Client: The target is tRNA pseudouridine synthase C from Desulfoluna, possibly just one domain of it.

Target sequence: MEAGTMAFSRSGHYAKGAPVDDDPLMSESDIVYMDDAVVAVNKPCGMLVHRSKLDRRSPTVMRELRRLTGKMVWPVHRLDRPTSGLLLMAFSPELAAILNEGFRYHRVQKEYLAVVRGYAEEQGIVDHPVKNSRGNPKPAVSRYRRLATVELPIPVGRYETARYSLVKVALETGRYHQIRQHFHHLSHPIVGDTVYGDGRHNRLFRENLACRRLLLFSVSLTFPHPVDGRLLSLSCGLGDQERALFEDFGWAAEVPETCCGDDLKGGNDENRYSRPAPERQDDPF

Starting binder sequence: MKLTEEEIKEIIKELTEIFEEIEKIEDDEIVEKLLKELFKELREVVGDDKEQRRFLKDVFKALIMHYHGADMLDDMEDFLEMFD

Structure prediction before any mutation:
């Protein structure tokens, strides 16, 4: 049974009609920050942000957030379906427009973690056009630094071991598949990428590490609040399986915490929208 | 000329209603053409106040993202960049 399960996963890399029980759902615990103007979520891997013609039945972040909040939501940036992590939305088109101004004037900072094949350079800038969904080139710039490396005693291709890097990526632009195309361009494709990646290394992760997803995570978002202009810094952590993987690689210190607001340094989350605290909160009201 | 806050709210309401009708159209090439024509009409209504034009362009982008997603906004980018 267990070997057959692994084989099913290998054969179904882009199978049409992916199993329904793999469709992610969201709960209130996926809300990282919320007030009257904006909401930020930790998007699950594999969940669409917006409905697509190719898959009109799967849940989307926009639909789930409307269900959870009772409000229509207005996205201000994108995440790819297989990417997980921080995604920001506004509660009106006017608020979304104000947030878009922050993107235009580069006051929004987005950071990602990615696990890539091989030993990437210690740092770099990728200033190289990427193709949009129609194949048209668009200007794109990503900056990165290598946080850690690992060498696994698992053969791959002609090599006796497999090498990977953890990189932190800061975007100047937010183009379609940008980070994925840029790291393909560098010959350090992201692990788990079925479009730009390396199938041998993806298989290594599936068969040896029980990891089937794209290892790309939106982990930090800093932006001016659209009502009062205060600078909000949000971060979010990894799911249990990915955190365990990072721990196994010796990368535990690189796993971010889920934090919100201007109290990130103190670790308090008593702001307007409390995330679940592990212990009972004294709310004397 | 400069619009009042109430006039801006009414424009946004009317745009939203038109976007809801356009969302019913399945052909993305037809949608893109209609959105381009709609934006040109928006420009005529807004006039030449630079701040209001920029704001309402950003509202229009938010409407594209909401009703059609990021790929449609990306396809419209070169067109929208022709207008300040």

Consultant: All structures and binding effects here are computed predictions, not experimental measurements.

Client: What does proline in place of the binder's Ala70 do?

Consultant: Predicted binding hardly changes. Both residues rest against the target's Arg78 from the start of the binder's fourth helix, where proline is generally tolerated. The starting design stays.

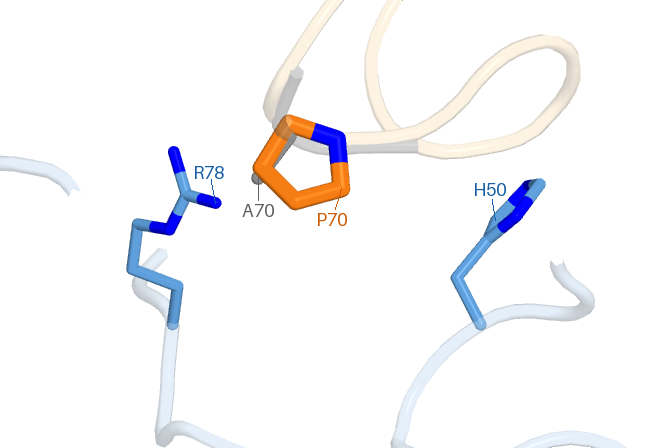
Proline in place of Ala70 near target His50 and Arg78, with the old side chain gray, the new one orange and target residues blue. Here and below, any dashes link polar atoms that lie close in one sampled model; the discussion ignores those that don't recur across predictions.

Client: And alanine in place of Leu63, in the third helix?

Consultant: It is predicted to bind about equally well and is not kept. Leucine lies against the target's Trp74, while alanine only grazes it, suggesting that this packing is dispensable.

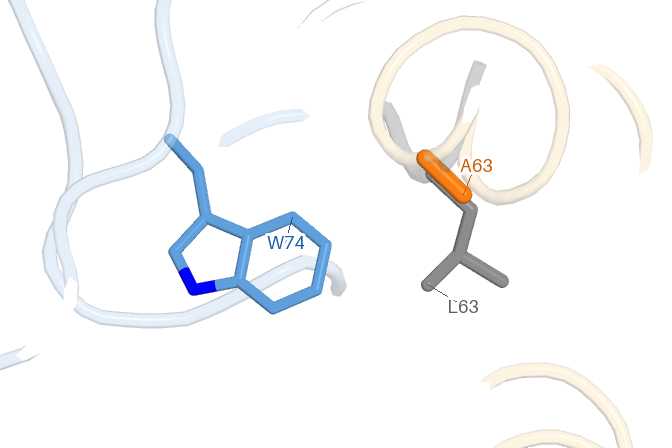
Alanine in place of Leu63, with target Trp74.

Client: What about tryptophan in place of Asp78, in the fourth helix?

Consultant: The effect is computed to be roughly neutral, so Asp78 stays. Its salt bridge to the target's Lys138 goes, and tryptophan finds no lasting partner. The binder's Glu77 also pairs with that lysine, perhaps cushioning the loss.

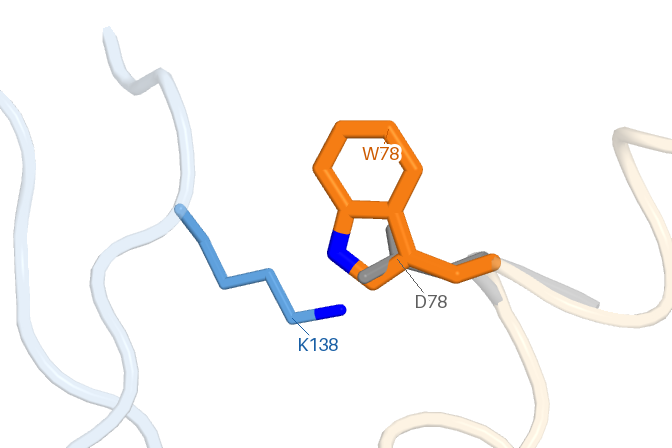
Tryptophan in place of Asp78, with target Lys138.

Client: Arginine in place of Phe55, with tryptophan in place of Gly69?

Consultant: This variant is far less likely to bind, by the model. Phe55 in the third helix had covered the target's Glu94 and Ala97, and the backbone of loop residue Gly69 had hydrogen-bonded to target His50. No reliable bound arrangement emerges, so neither substitution can be singled out.

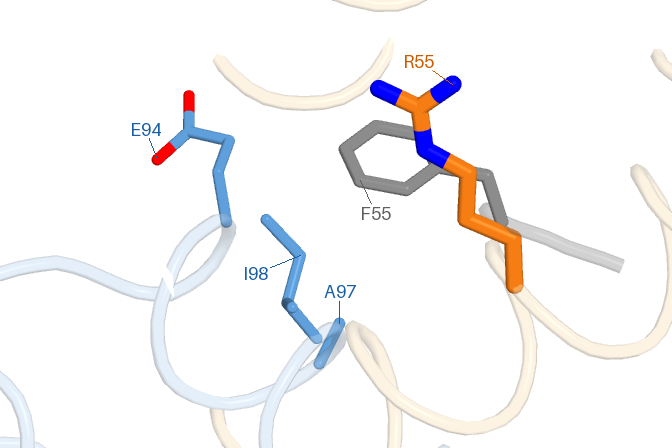
Arginine in place of Phe55, with target Glu94, Ala97 and Ile98.

Client: How about asparagine in place of Asp28 and aspartate in place of Gly69?

Consultant: Together they are predicted to impair binding greatly. In the second helix, Asp28's salt bridge to the target's Lys53 becomes a hydrogen bond, while Asp69 loses glycine's backbone bond to target His50. The missing charge could matter, or the loop may need glycine's flexibility.

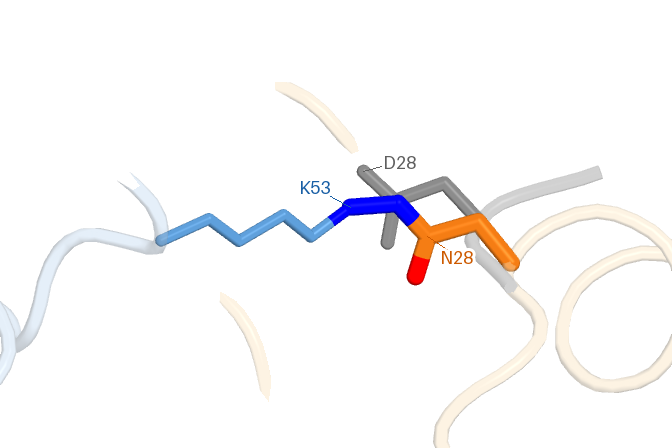
Asparagine in place of Asp28, with target Lys53.

Client: Leucine in place of Phe55, plus arginine in place of Glu77?

Consultant: The pair is computed to be highly unfavorable, and its placement on the target is uncertain. Glu77 had formed salt bridges with target Lys138 and Arg175, which would probably repel arginine. Losing the aromatic ring at 55 may also contribute.

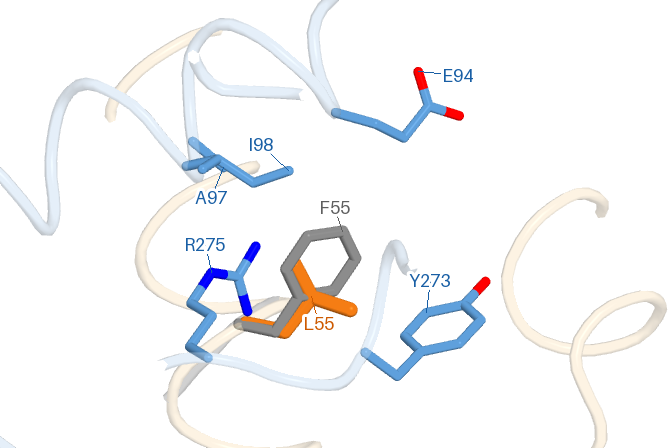
Leucine in place of Phe55, with target residues including Glu94, Ala97 and Ile98.

Client: What happens with arginine in place of His68 and asparagine in place of Ala70?

Consultant: This variant is predicted to bind worse. Position 68, ending the third helix, still only brushes the target's His50, and 70 still meets target Arg78. Elsewhere, the binder's Glu26 and Asp71 lose salt bridges. Extra positive charge may suit this basic region poorly, though that is an inference.

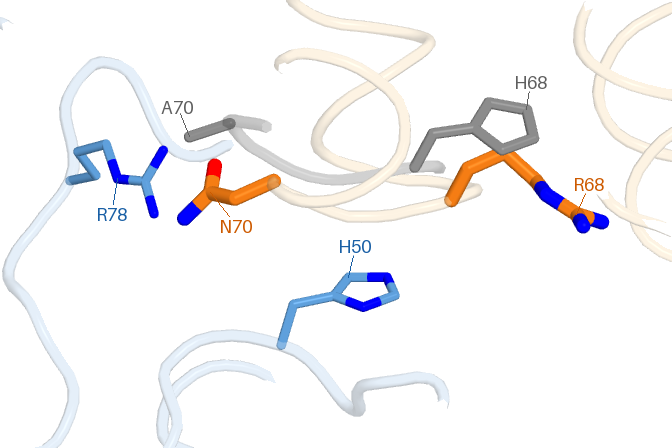
Arginine in place of His68 and asparagine in place of Ala70, with target His50 and Arg78.

Client: And isoleucine in place of Lys61, in the third helix?

Consultant: That is predicted to improve binding, making this the best design so far. Lysine held a positive charge near the target's Arg104. Isoleucine makes only glancing contact with that arginine and target Asn100, so relief of repulsion is a likelier reason than packing. The binder's Asp74 also gains a salt bridge to target Arg78.

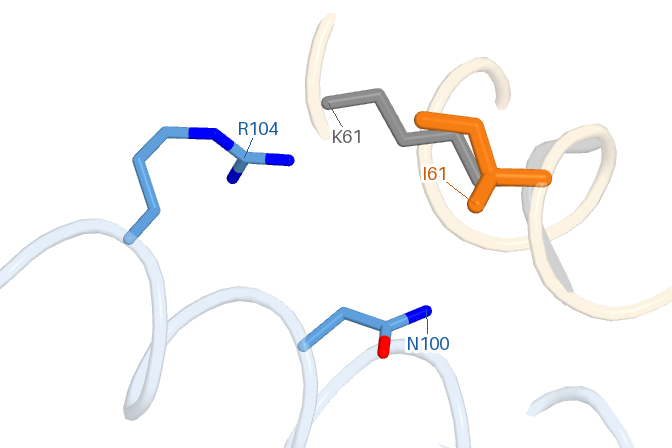
Isoleucine in place of Lys61, with target Asn100 and Arg104.

Client: Building on that, arginine in place of Phe55 and threonine in place of Leu63?

Consultant: The combination is computed to be unfavorable. Arg55 scarcely reaches the target's Ala97, and Thr63 only skims target Trp74 and Pro93. Since alanine was tolerated at 63, the lost phenylalanine packing is the stronger suspect, although threonine also suits helices less well.

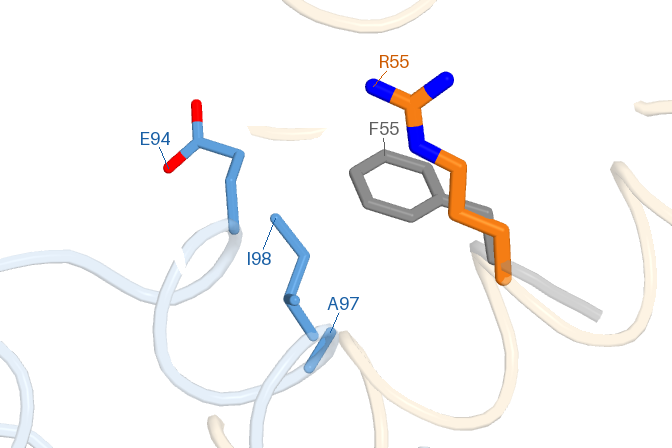
Arginine in place of Phe55, with target Glu94, Ala97 and Ile98.

Client: Phenylalanine in place of Val59, with leucine in place of Ile61?

Consultant: These third-helix substitutions are predicted to impair binding. Phe59 presses on the target's Pro93 and Glu94, which valine did not, but the binder's Ile12 loses its contact with Glu94. Leu61 brushes only target Asn100. The ring may crowd its neighbors, so added contact need not help.

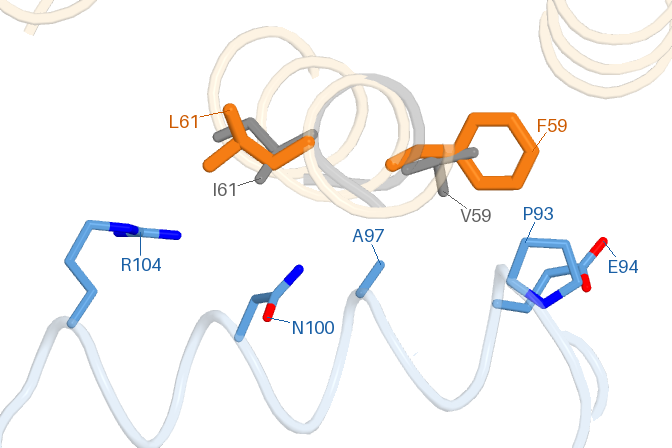
Phenylalanine in place of Val59 and leucine in place of Ile61, with target Pro93, Glu94, Ala97, Asn100 and Arg104.

Client: What about valine in place of Met65, also in the third helix?

Consultant: It is predicted to bind much worse. Methionine reaches the target's Pro75 and His77, whereas valine reaches only Pro75. The binder's Glu26 also loses its salt bridge to target Arg56. A short, branched side chain probably fills this space poorly and may strain the helix.

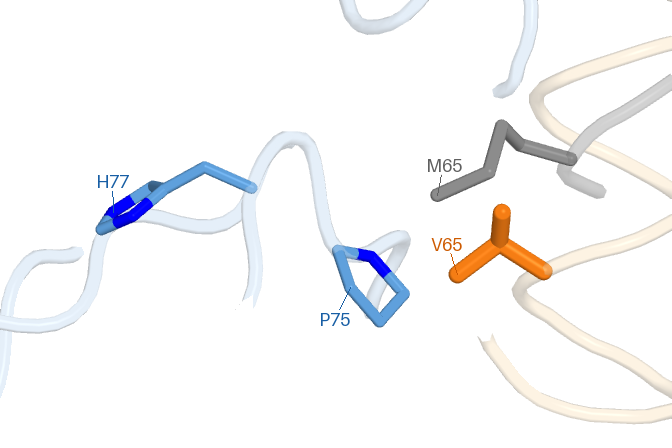
Valine in place of Met65, with target Pro75 and His77.

Client: Lysine in place of Phe55 and asparagine in place of His68?

Consultant: By the model, binding becomes much less likely. Lysine gives up the packing on target Glu94 and Ala97, while Asn68 remains marginal beside target His50. The binder's Glu23 loses its salt bridge to target Arg51. This again points to Phe55, without isolating it.

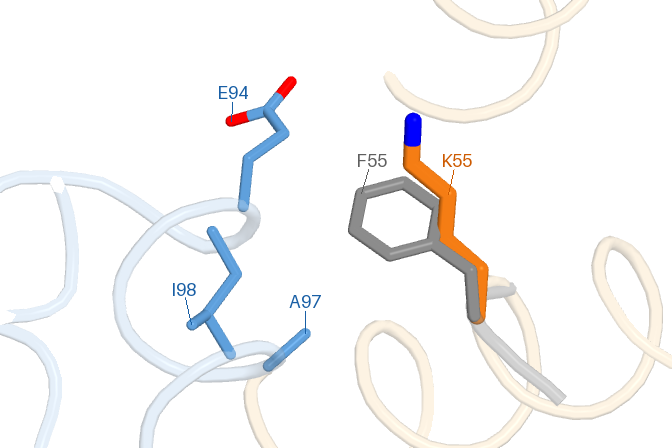
Lysine in place of Phe55, with target Glu94, Ala97 and Ile98.

Client: How does methionine in place of Arg54 fare with proline in place of Ala70?

Consultant: The variant is predicted to bind better and becomes the best design so far. Met54, in the third helix, gives up arginine's hydrogen bond to target Tyr105 but removes a positive charge near target Arg104. Pro70 still rests on target Arg78, without alanine's backbone hydrogen bond. Proline alone was neutral earlier, hinting that charge removal helps, though that was in a different background.

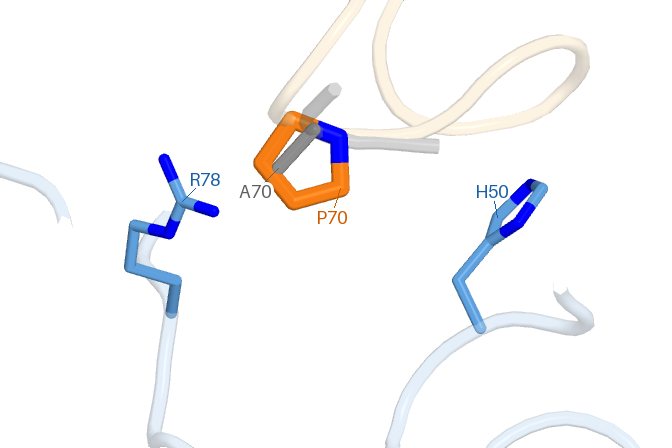
Proline in place of Ala70, with target His50 and Arg78.

Client: Then alanine in place of Leu63 and leucine in place of His68?

Consultant: This pair is computed to be favorable, and both carry forward into the best design so far. Ala63 largely withdraws from the target's Trp74, and Leu68 is as peripheral to target His50 as histidine was. The binder's Met65 even loses its packing on target Pro75. The contacts do not explain the gain.

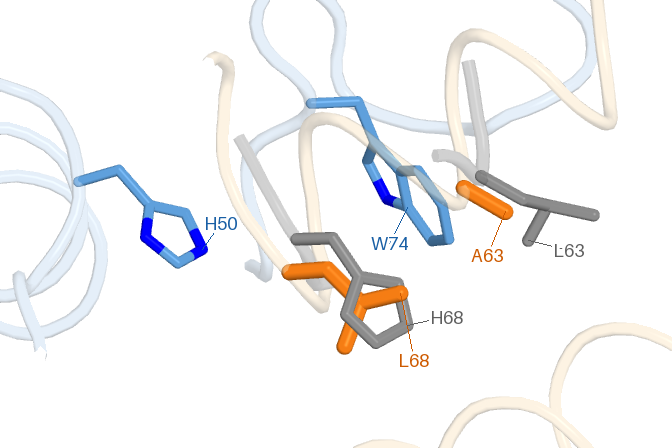
Alanine in place of Leu63 and leucine in place of His68, with target His50 and Trp74.

Client: Lysine in place of Ala63, plus leucine in place of Pro70?

Consultant: The model makes this variant less likely to bind. Lysine restores packing on target Trp74, and leucine keeps contact with target Arg78. However, the binder's Asp58 loses a backbone hydrogen bond to target Asn100, and its Glu77 loses the salt bridge to target Lys138. Either substitution could be responsible.

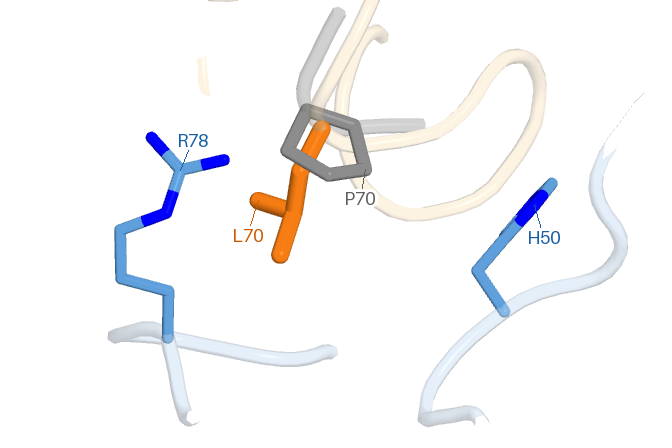
Leucine in place of Pro70, with target His50 and Arg78.

Client: And arginine in place of Asp75, in the fourth helix?

Consultant: Predicted binding stays about level, so it is not adopted. A salt bridge to the target's Arg134 gives way to neighboring positive charges, at little apparent cost. Perhaps these long side chains can turn toward water.

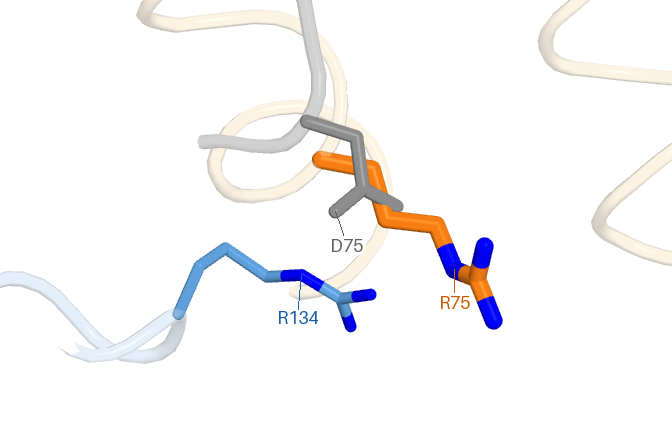
Arginine in place of Asp75, with target Arg134.

Client: Isoleucine in place of Val59, with phenylalanine in place of His66?

Consultant: They are computed to make little difference and are not kept. Ile59 sits more fully against target Pro93, Glu94 and Ala97. Phe66 retains histidine's backbone bond to target His50 and its packing on target Met62, Met72 and Trp74. It trades a hydrogen bond to target Val73's backbone for packing on Val73 and Pro75, so gains and losses may cancel.

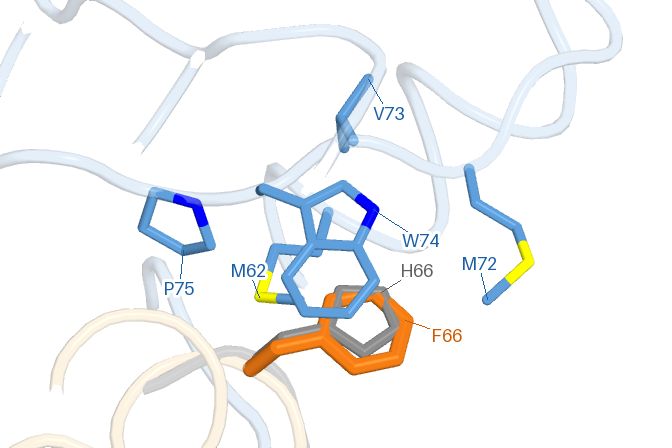
Phenylalanine in place of His66, with target Met62, Met72, Val73, Trp74 and Pro75.

Client: Which design is best overall?

Consultant: The one carrying Met54, Ile61, Ala63, Leu68 and Pro70. It is predicted to bind far better than the starting design, with a confidently modelled interface.

Final sequence: MKLTEEEIKEIIKELTEIFEEIEKIEDDEIVEKLLKELFKELREVVGDDKEQRMFLKDVFIAAIMHYLGPDMLDDMEDFLEMFD

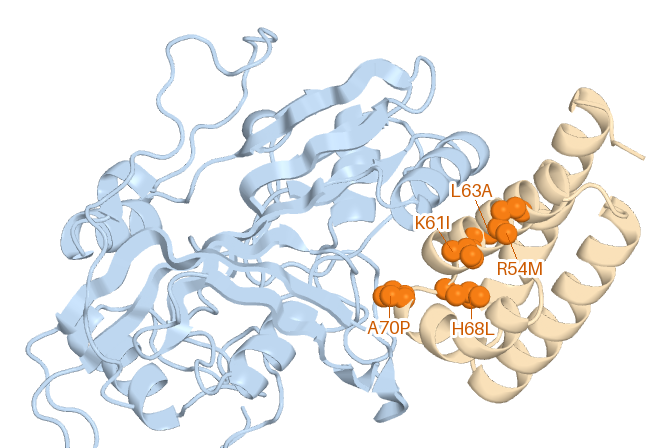
The final complex, with the target pale blue, the binder pale orange and side chains that differ from the start as orange spheres.

Client: What does this target want from a binder?

Consultant: The predictions favor a third helix with Phe55 against target Glu94 and Ala97, a ring at 66 among target Met62, Met72 and Trp74, and Tyr67 against that tryptophan. They favor methionine over valine at 65, and glycine at 69 for its backbone bond to target His50. Alanine suffices at 63, and proline fits at 70.

Around this core, acidic binder residues meet basic target ones: Glu23 with Arg51, Glu26 with Arg56, Asp28 with Lys53, Asp58 with Arg104, Asp74 with Arg78, and Glu77 with Lys138 and Arg175. The binder's Asp75 and Asp78 appear more dispensable.

Near target Arg104, the predictions favor uncharged side chains at 61 and probably 54. They argue against replacing Phe55 or Gly69, reversing the charge at 77, or putting a bulky ring at 59, although each of those was tried only alongside another substitution.